The surface this antibody Fv covers spans several strands, a helix and a loop near the C-terminus of its target, an Arm DNA-binding domain-containing protein from Neisseria. All structures and binding effects described here are computed predictions, not laboratory results.

Target sequence: MKLNERQIKNAIPSEKPFKLNDGKGLYLYINRNGGKLWRFDFSYNGKRKTLSIGKYPTVSLVEARQAAENARCLLVSPPYFYTTICI

Starting design: VH: EVKLEESGGGLVQPGGSLKLSCAASGFDADYAAMSWVRQTPDKRLELVAATLEVFDRTYYPDSVKGRFTISRDRAKNTLYLQMSSLKSEDTAMYYCTRSTIAKLGYFDYWGQGTLVTVSA VL: DIVMTQSQKFMSTSVGDRVTVTCKASQNVYNSVAWYQQKPGQSPKGLIYSASRRDSGVPDRFIGSGSGTDFTLTISNVQSGDLAEYFCQQYASNSPTFGAGTKLELK

Co-folded model of the target and the binder:
Amino acid sequence: MKLNERQIKNAIPSEKPFKLNDGKGLYLYINRNGGKLWRFDFSYNGKRKTLSIGKYPTVSLVEARQAAENARCLLVSPPYFYTTICI
Amino acid sequence: EVKLEESGGGLVQPGGSLKLSCAASGFDADYAAMSWVRQTPDKRLELVAATLEVFDRTYYPDSVKGRFTISRDRAKNTLYLQMSSLKSEDTAMYYCTRSTIAKLGYFDYWGQGTLVTVSA
Amino acid sequence: DIVMTQSQKFMSTSVGDRVTVTCKASQNVYNSVAWYQQKPGQSPKGLIYSASRRDSGVPDRFIGSGSGTDFTLTISNVQSGDLAEYFCQQYASNSPTFGAGTKLELK
Repeated sequence: MKLNERQIKNAIPSEKPFKLNDGKGLYLYINRNGGKLWRFDFSYNGKRKTLSIGKYPTVSLVEARQAAENARCLLVSPPYFYTTICI
Repeated sequence: EVKLEESGGGLVQPGGSLKLSCAASGFDADYAAMSWVRQTPDKRLELVAATLEVFDRTYYPDSVKGRFTISRDRAKNTLYLQMSSLKSEDTAMYYCTRSTIAKLGYFDYWGQGTLVTVSA
Repeated sequence: DIVMTQSQKFMSTSVGDRVTVTCKASQNVYNSVAWYQQKPGQSPKGLIYSASRRDSGVPDRFIGSGSGTDFTLTISNVQSGDLAEYFCQQYASNSPTFGAGTKLELK
């Protein structure tokens, strides 16, 4: 269930924070004040963790997806630091 | 506004030690790759250490592995490079740099540098 | 390690000219190439990432191109402020490496 730019731009804040999922652990977190924050949820050493990628629109949808892809790559290739090519 | 400010450079004898600091502000360094890149007198650039704390990752090239240690103080938002067993080849300007996870390996911000001279 | 070769150490130019700096990788680096500018007495500054994408605030006259092993930085309409040293860099491997630099000088 992938996001598009219209869904992101039209997201209106609510009394409670909520999220719009892009899939594979990436989502846009909408806080009560209308801030739109890219986050990536992952598991690391048996614990759930969240990567804070940055704020929309400073961080675009394309950039957020690239950050999530790079994070997933690092998680499956533990000795590597810089490689973003995982196969 | 992203700002990186290095300090702690100086003159040291071969075999000596030195600790460099980099004060970071304007971004959350916990979610970035923080790095040290050096420029030798012949102008060559070399990455010598990096850390990505969110994934507990560090990087050192073979030229400095076992002699250099990168670390951070989260409370001070400060990056360190502990250098030991220094050689004349380590003489360089040392820059603190940042790389975002989206552009991992591209160094988008550089400090002003701090000079390390290793000489007898 | 992947070697990044900038075959010309110096290039002479005039204001208003078009100049092309080349960089060759010793193996495929896909599009994972950056370019940096360093003016005398200053730190390096990022110009280009992903071979062809300009970083924020970089003028349109800086044009990155290439993929695989052959990369170029073209500066159109050279300004006096563009007289600097230019470094290419790969980040396709776990050991990012830089070219030796190309210094752009006024004729």

Residues are numbered sequentially along each chain, rather than by an antibody scheme. Each step is compared with the baseline, the best design so far.

Q: Is predicted binding preserved with heavy-chain V54E + light-chain Y30R?

A: No, it's reduced. In CDR-H2, valine lies against target F42 and L51. Glutamate keeps the backbone hydrogen bond to target K49 but gives up that packing, probably because a charge suits this oily patch poorly. Light-chain position 30 has no lasting contact either way, though its change may contribute.

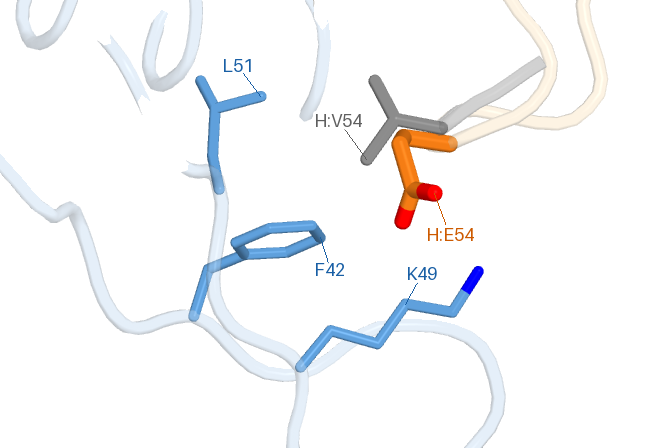
Heavy-chain V54E with target F42, K49 and L51, showing the old side chain in gray, the new in orange and the target in blue. Throughout, dashed lines are the polar contacts of just the one model drawn; the text goes by what most predictions agree on, which may be fewer bonds.

Q: Is heavy-chain Y31L + light-chain Y91F a predicted upgrade over the baseline?

A: No, it's a large downgrade. The CDR-H1 tyrosine rests on target L51 and S52, while leucine reaches only S52. Light-chain position 91 just grazes target Y82 with either ring. So small a contact loss hardly explains the drop, and neither change can be singled out.

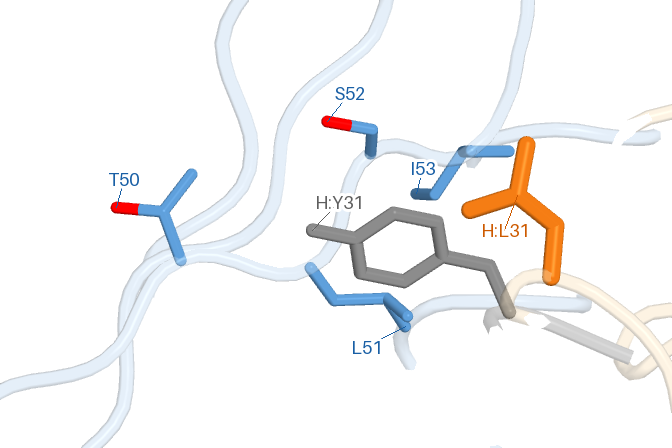
Heavy-chain Y31L with target T50, L51, S52 and I53.

Q: Would you expect heavy-chain R57Y to loosen the binder's hold?

A: Yes, it loosens in the model. This CDR-H2 arginine hydrogen-bonds to the backbone of target L74, P78 and Y80. Tyrosine still packs against target P78 and F81 but makes none of those bonds, and heavy-chain Y59 loses its contacts too. Arginine's flexible reach and multiple donors seem well suited to the loop's backbone.

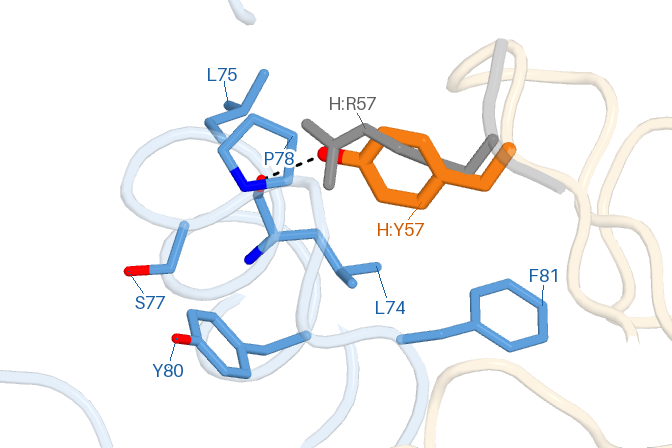
Heavy-chain R57Y with target L74, L75, S77, P78, Y80 and F81.

Q: How does heavy-chain T58Q affect the computed favourability of binding?

A: It is essentially unaffected, so the baseline stays. Threonine and glutamine both merely brush target F81 from CDR-H2. Heavy-chain D56 slips off target Y44 at no evident cost.

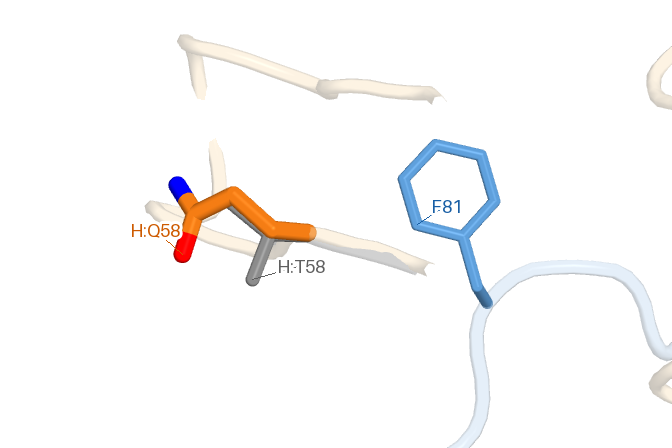
Heavy-chain T58Q with target F81.

Q: Is modelled binding impaired by heavy-chain L104V?

A: Yes, it's impaired. Leucine in CDR-H3 nestles among target L74, F81 and Y82. Valine keeps Y82 and picks up target T84, but appears too short to reach the hydrophobic L74 and F81.

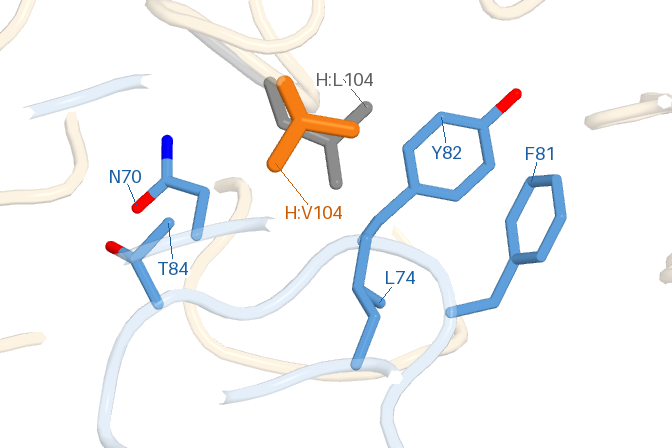
Heavy-chain L104V with target N70, L74, F81, Y82 and T84.

Q: Would heavy-chain A50V + I101D be expected to outcompete the baseline?

A: No, it would plausibly lose by a wide margin. Alanine in CDR-H2 sits against target F81 and Y82, whereas valine holds neither, perhaps for lack of room. Aspartate in CDR-H3 retains isoleucine's contacts with target L51, A67 and N70, but puts a charge beside nonpolar groups, and heavy-chain A102 detaches from the helix. Either change could be responsible.

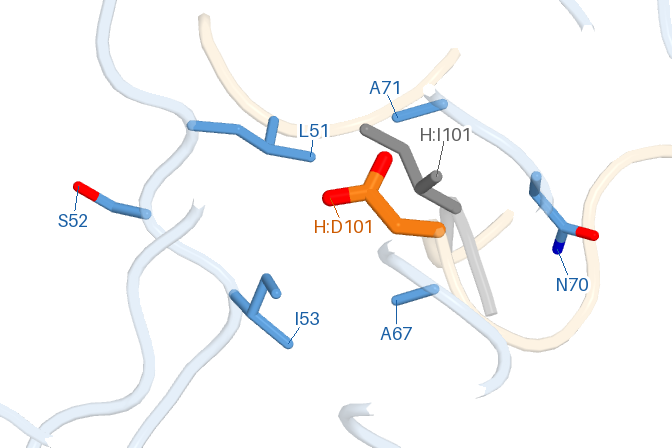
Heavy-chain I101D with target L51, S52, I53, A67, N70 and A71.

Q: Does the heavy-chain G105S variant preserve predicted binding?

A: No, it's reduced. Serine in CDR-H3 packs against target Y82, which glycine only skims, but the surroundings shift. Heavy-chain A33 trades target F81 for Y82, heavy-chain L52 gains Y82 while L47 loses it, and heavy-chain Y31 leaves target L51. Even a small side chain may disturb the fit here.

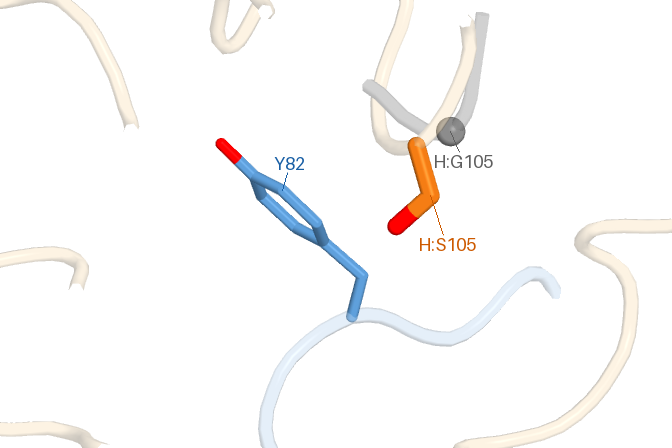
Heavy-chain G105S with target Y82.

Q: Is heavy-chain T58I an upgrade in predicted binding?

A: No, it's a sideways move, and the baseline stays. Isoleucine makes the same glancing contact with target F81 as threonine. With glutamine also neutral, this side chain seems to matter little.

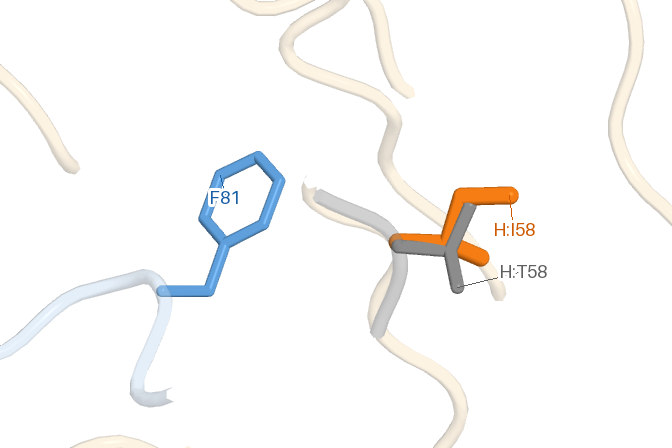
Heavy-chain T58I with target F81.

Q: Would you expect heavy-chain F55T + light-chain P96W to loosen the hold on the target?

A: Yes, the modelled hold loosens greatly. The CDR-H2 phenylalanine fills a hydrophobic pocket of target F42, A71, L74 and L75, and its backbone hydrogen-bonds to target Y44. Threonine only leans on Y44. In CDR-L3, tryptophan meets target Y82 as proline does, but heavy-chain L47 and A50 lose that ring. Both the vacated pocket and crowding around Y82 are plausible causes.

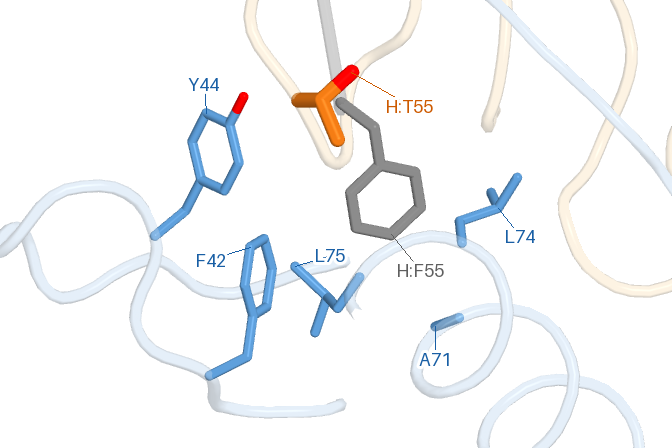
Heavy-chain F55T with target F42, Y44, A71, L74 and L75.

Q: What does heavy-chain V54Y do to the computed favourability of binding?

A: It goes down. Tyrosine keeps valine's packing on target F42 and L51, extends over target K49 and T50, and hydrogen-bonds to the T50 backbone. However, the backbone bond to K49 disappears, and heavy-chain L104 leaves target Y82. Taken with the glutamate variant, this suggests a site for a compact, nonpolar residue.

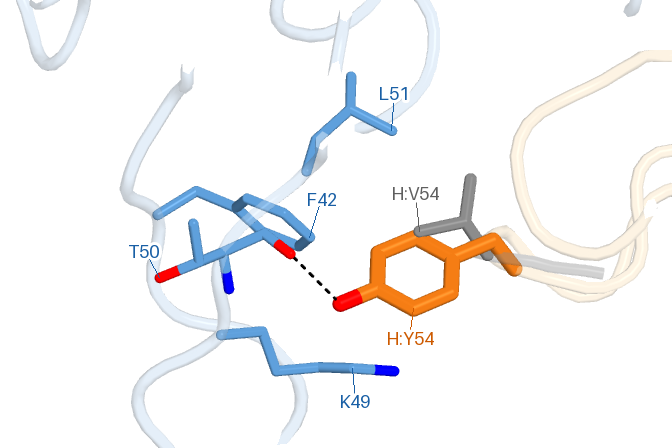
Heavy-chain V54Y with target F42, K49, T50 and L51.

Q: Is predicted binding impaired by heavy-chain F55L + Y59V?

A: Yes, it's impaired. Leucine keeps target F42, L74 and the backbone bond to Y44, but misses A71 and L75. Further along CDR-H2, valine retains target F81 and loses Y82. Both changes replace a ring with something smaller, so reduced hydrophobic coverage is a likely cause, though their shares are unknown.

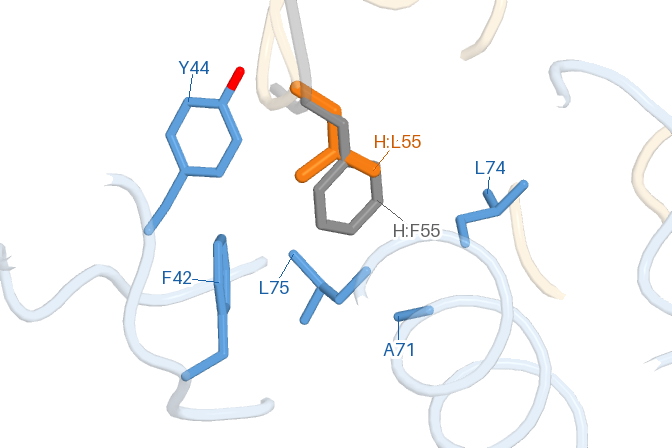
Heavy-chain F55L with target F42, Y44, A71, L74 and L75.

Q: Would heavy-chain L52T + L104Q be expected to outcompete the baseline?

A: No, it would plausibly lose heavily. Threonine in CDR-H2 still touches target F81, as leucine does. Glutamine keeps target Y82, meets N70 and hydrogen-bonds to the F81 backbone, but gives up packing on L74 and F81. Heavy-chain A102 also leaves the helix. Making both positions polar probably suits this hydrophobic region poorly, consistent with the loss of the same packing in heavy-chain L104V.

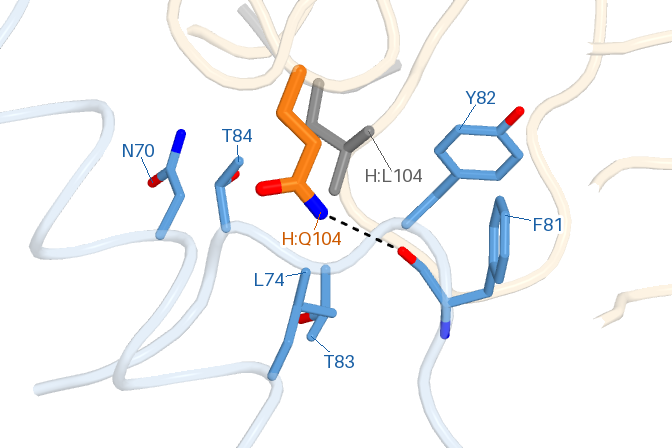
Heavy-chain L104Q with target N70, L74, F81, Y82, T83 and T84.

Q: Is predicted binding preserved with heavy-chain L52I + I101N?

A: It is preserved and improved, and this pair enters the baseline. Isoleucine at heavy-chain 52 adds target Y82 to its contact with F81. Asparagine keeps target L51 and exchanges the helix contacts at A67 and N70 for a hydrogen bond to the backbone of target S52. Heavy-chain Y31 moves from target L51 to I53 and G54, heavy-chain D56 forms a salt bridge with target K49, and heavy-chain A33 and L47 lose their contacts. An amide can donate a hydrogen bond where the earlier aspartate cannot, which may help, but neither change is tested alone.

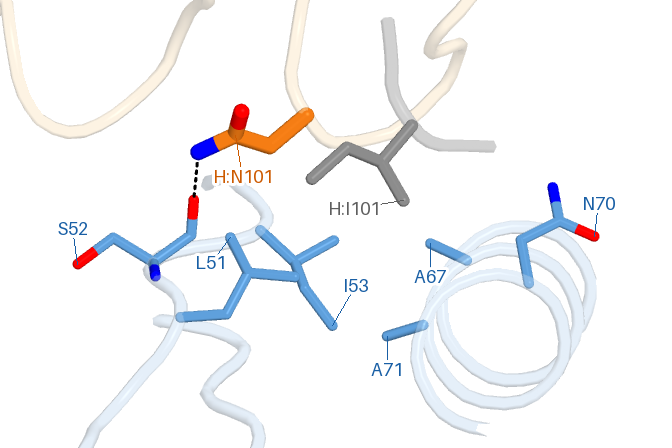
Heavy-chain I101N with target L51, S52, I53, A67, N70 and A71.

Q: Is heavy-chain A33Y + light-chain S32A a predicted upgrade over the baseline?

A: No, it's a downgrade. Tyrosine in CDR-H1 reaches target F81, which alanine no longer holds. In CDR-L1, serine's faint contact with target T84 gives way to alanine packing on I85. Meanwhile the salt bridge to target K49 breaks, heavy-chain R57 stops packing on target L74, and heavy-chain L104 leaves target Y82. The added ring may displace its neighbours, though the light-chain change could also matter.

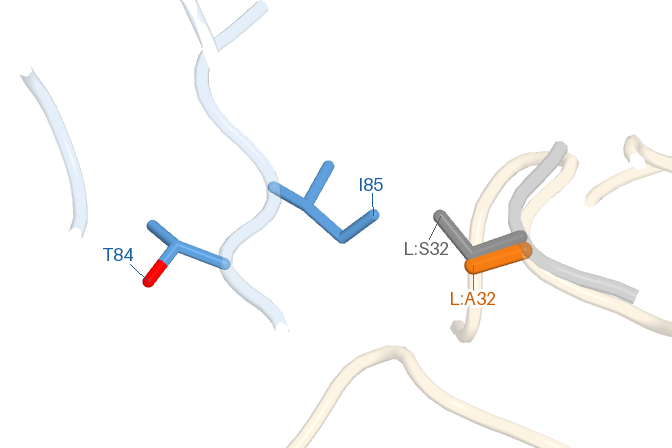
Light-chain S32A with target T84 and I85.

Q: Would you expect light-chain A92Y to loosen the binder's hold?

A: No, it tightens the modelled hold and is carried into the baseline. Alanine in CDR-L3 only skirts target Y82, T83 and T84, while tyrosine packs against Y80 and T84. Light-chain S32 gains a hydrogen bond to target T83, and light-chain Y91 settles onto target Y82. The ring seems to fill spare space along the loop, outweighing the loss of the salt bridge between heavy-chain D56 and target K49.

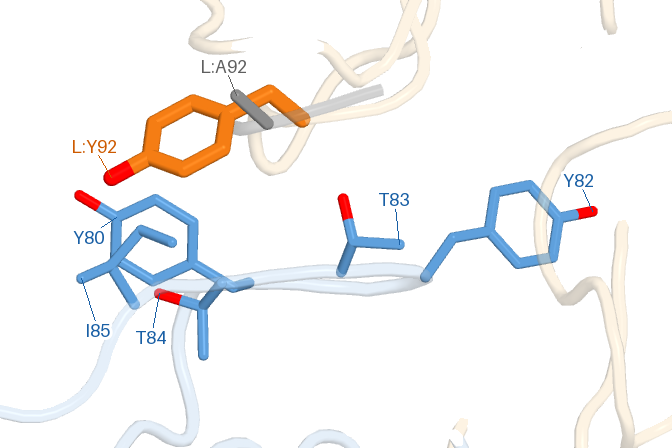
Light-chain A92Y with target Y80, Y82, T83, T84 and I85.

Q: How is the computed favourability of binding affected by light-chain R53S?

A: It is about the same, so the change is not kept. The CDR-L2 arginine has only marginal contact with target E63, and serine has no persistent contact at all. Despite their opposite charges, arginine and glutamate apparently contribute little as a pair here.

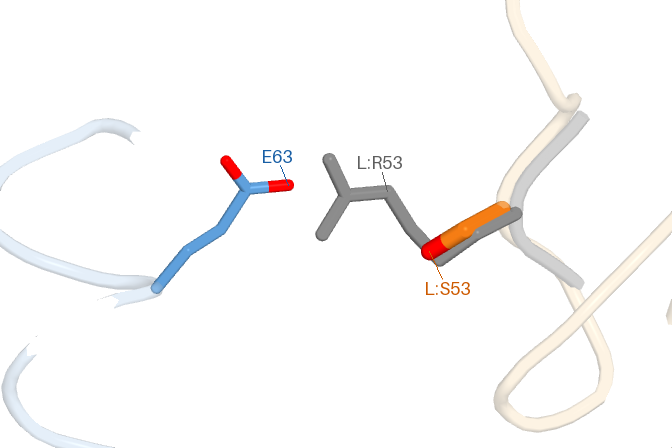
Light-chain R53S with target E63.

The best design overall carries heavy-chain L52I + I101N and light-chain A92Y. It is predicted to bind far better than the start, with a confidently modelled interface.

Final design: VH: EVKLEESGGGLVQPGGSLKLSCAASGFDADYAAMSWVRQTPDKRLELVAATIEVFDRTYYPDSVKGRFTISRDRAKNTLYLQMSSLKSEDTAMYYCTRSTNAKLGYFDYWGQGTLVTVSA VL: DIVMTQSQKFMSTSVGDRVTVTCKASQNVYNSVAWYQQKPGQSPKGLIYSASRRDSGVPDRFIGSGSGTDFTLTISNVQSGDLAEYFCQQYYSNSPTFGAGTKLELK

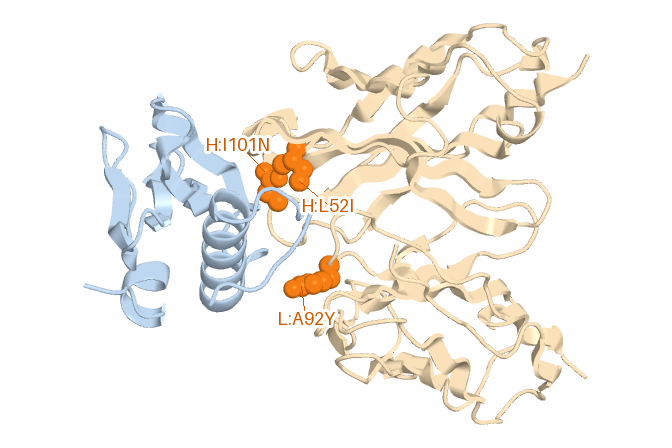
The whole final complex, with the target in pale blue, the binder in pale orange and the side chains that differ from the start as orange spheres.

The predictions favour a binder that covers the target's hydrophobic patches and hydrogen-bonds to its exposed backbone. The pocket formed by target F42, L51, A71, L74 and L75 appears to want an aromatic ring at heavy-chain 55, beside a compact valine at heavy-chain 54. Heavy-chain R57 supplies donors to the backbone of target L74 and Y80. Around target F81 and Y82, the favoured design has hydrophobic heavy-chain I52, Y59 and L104, with small heavy-chain A50 and G105 leaving room. Light-chain Y92 adds a ring against target Y80 and T84. Along the strand at target S52, heavy-chain Y31 provides packing and heavy-chain N101 a neutral amide, although the evidence for both comes from paired changes.

Heavy-chain 58 and light-chain 53 tolerate the substitutions tried. The predictions argue against shrinking the hydrophobic anchors, placing charged or polar groups against oily surfaces, and adding bulk that trades existing backbone bonds or packing for new contacts.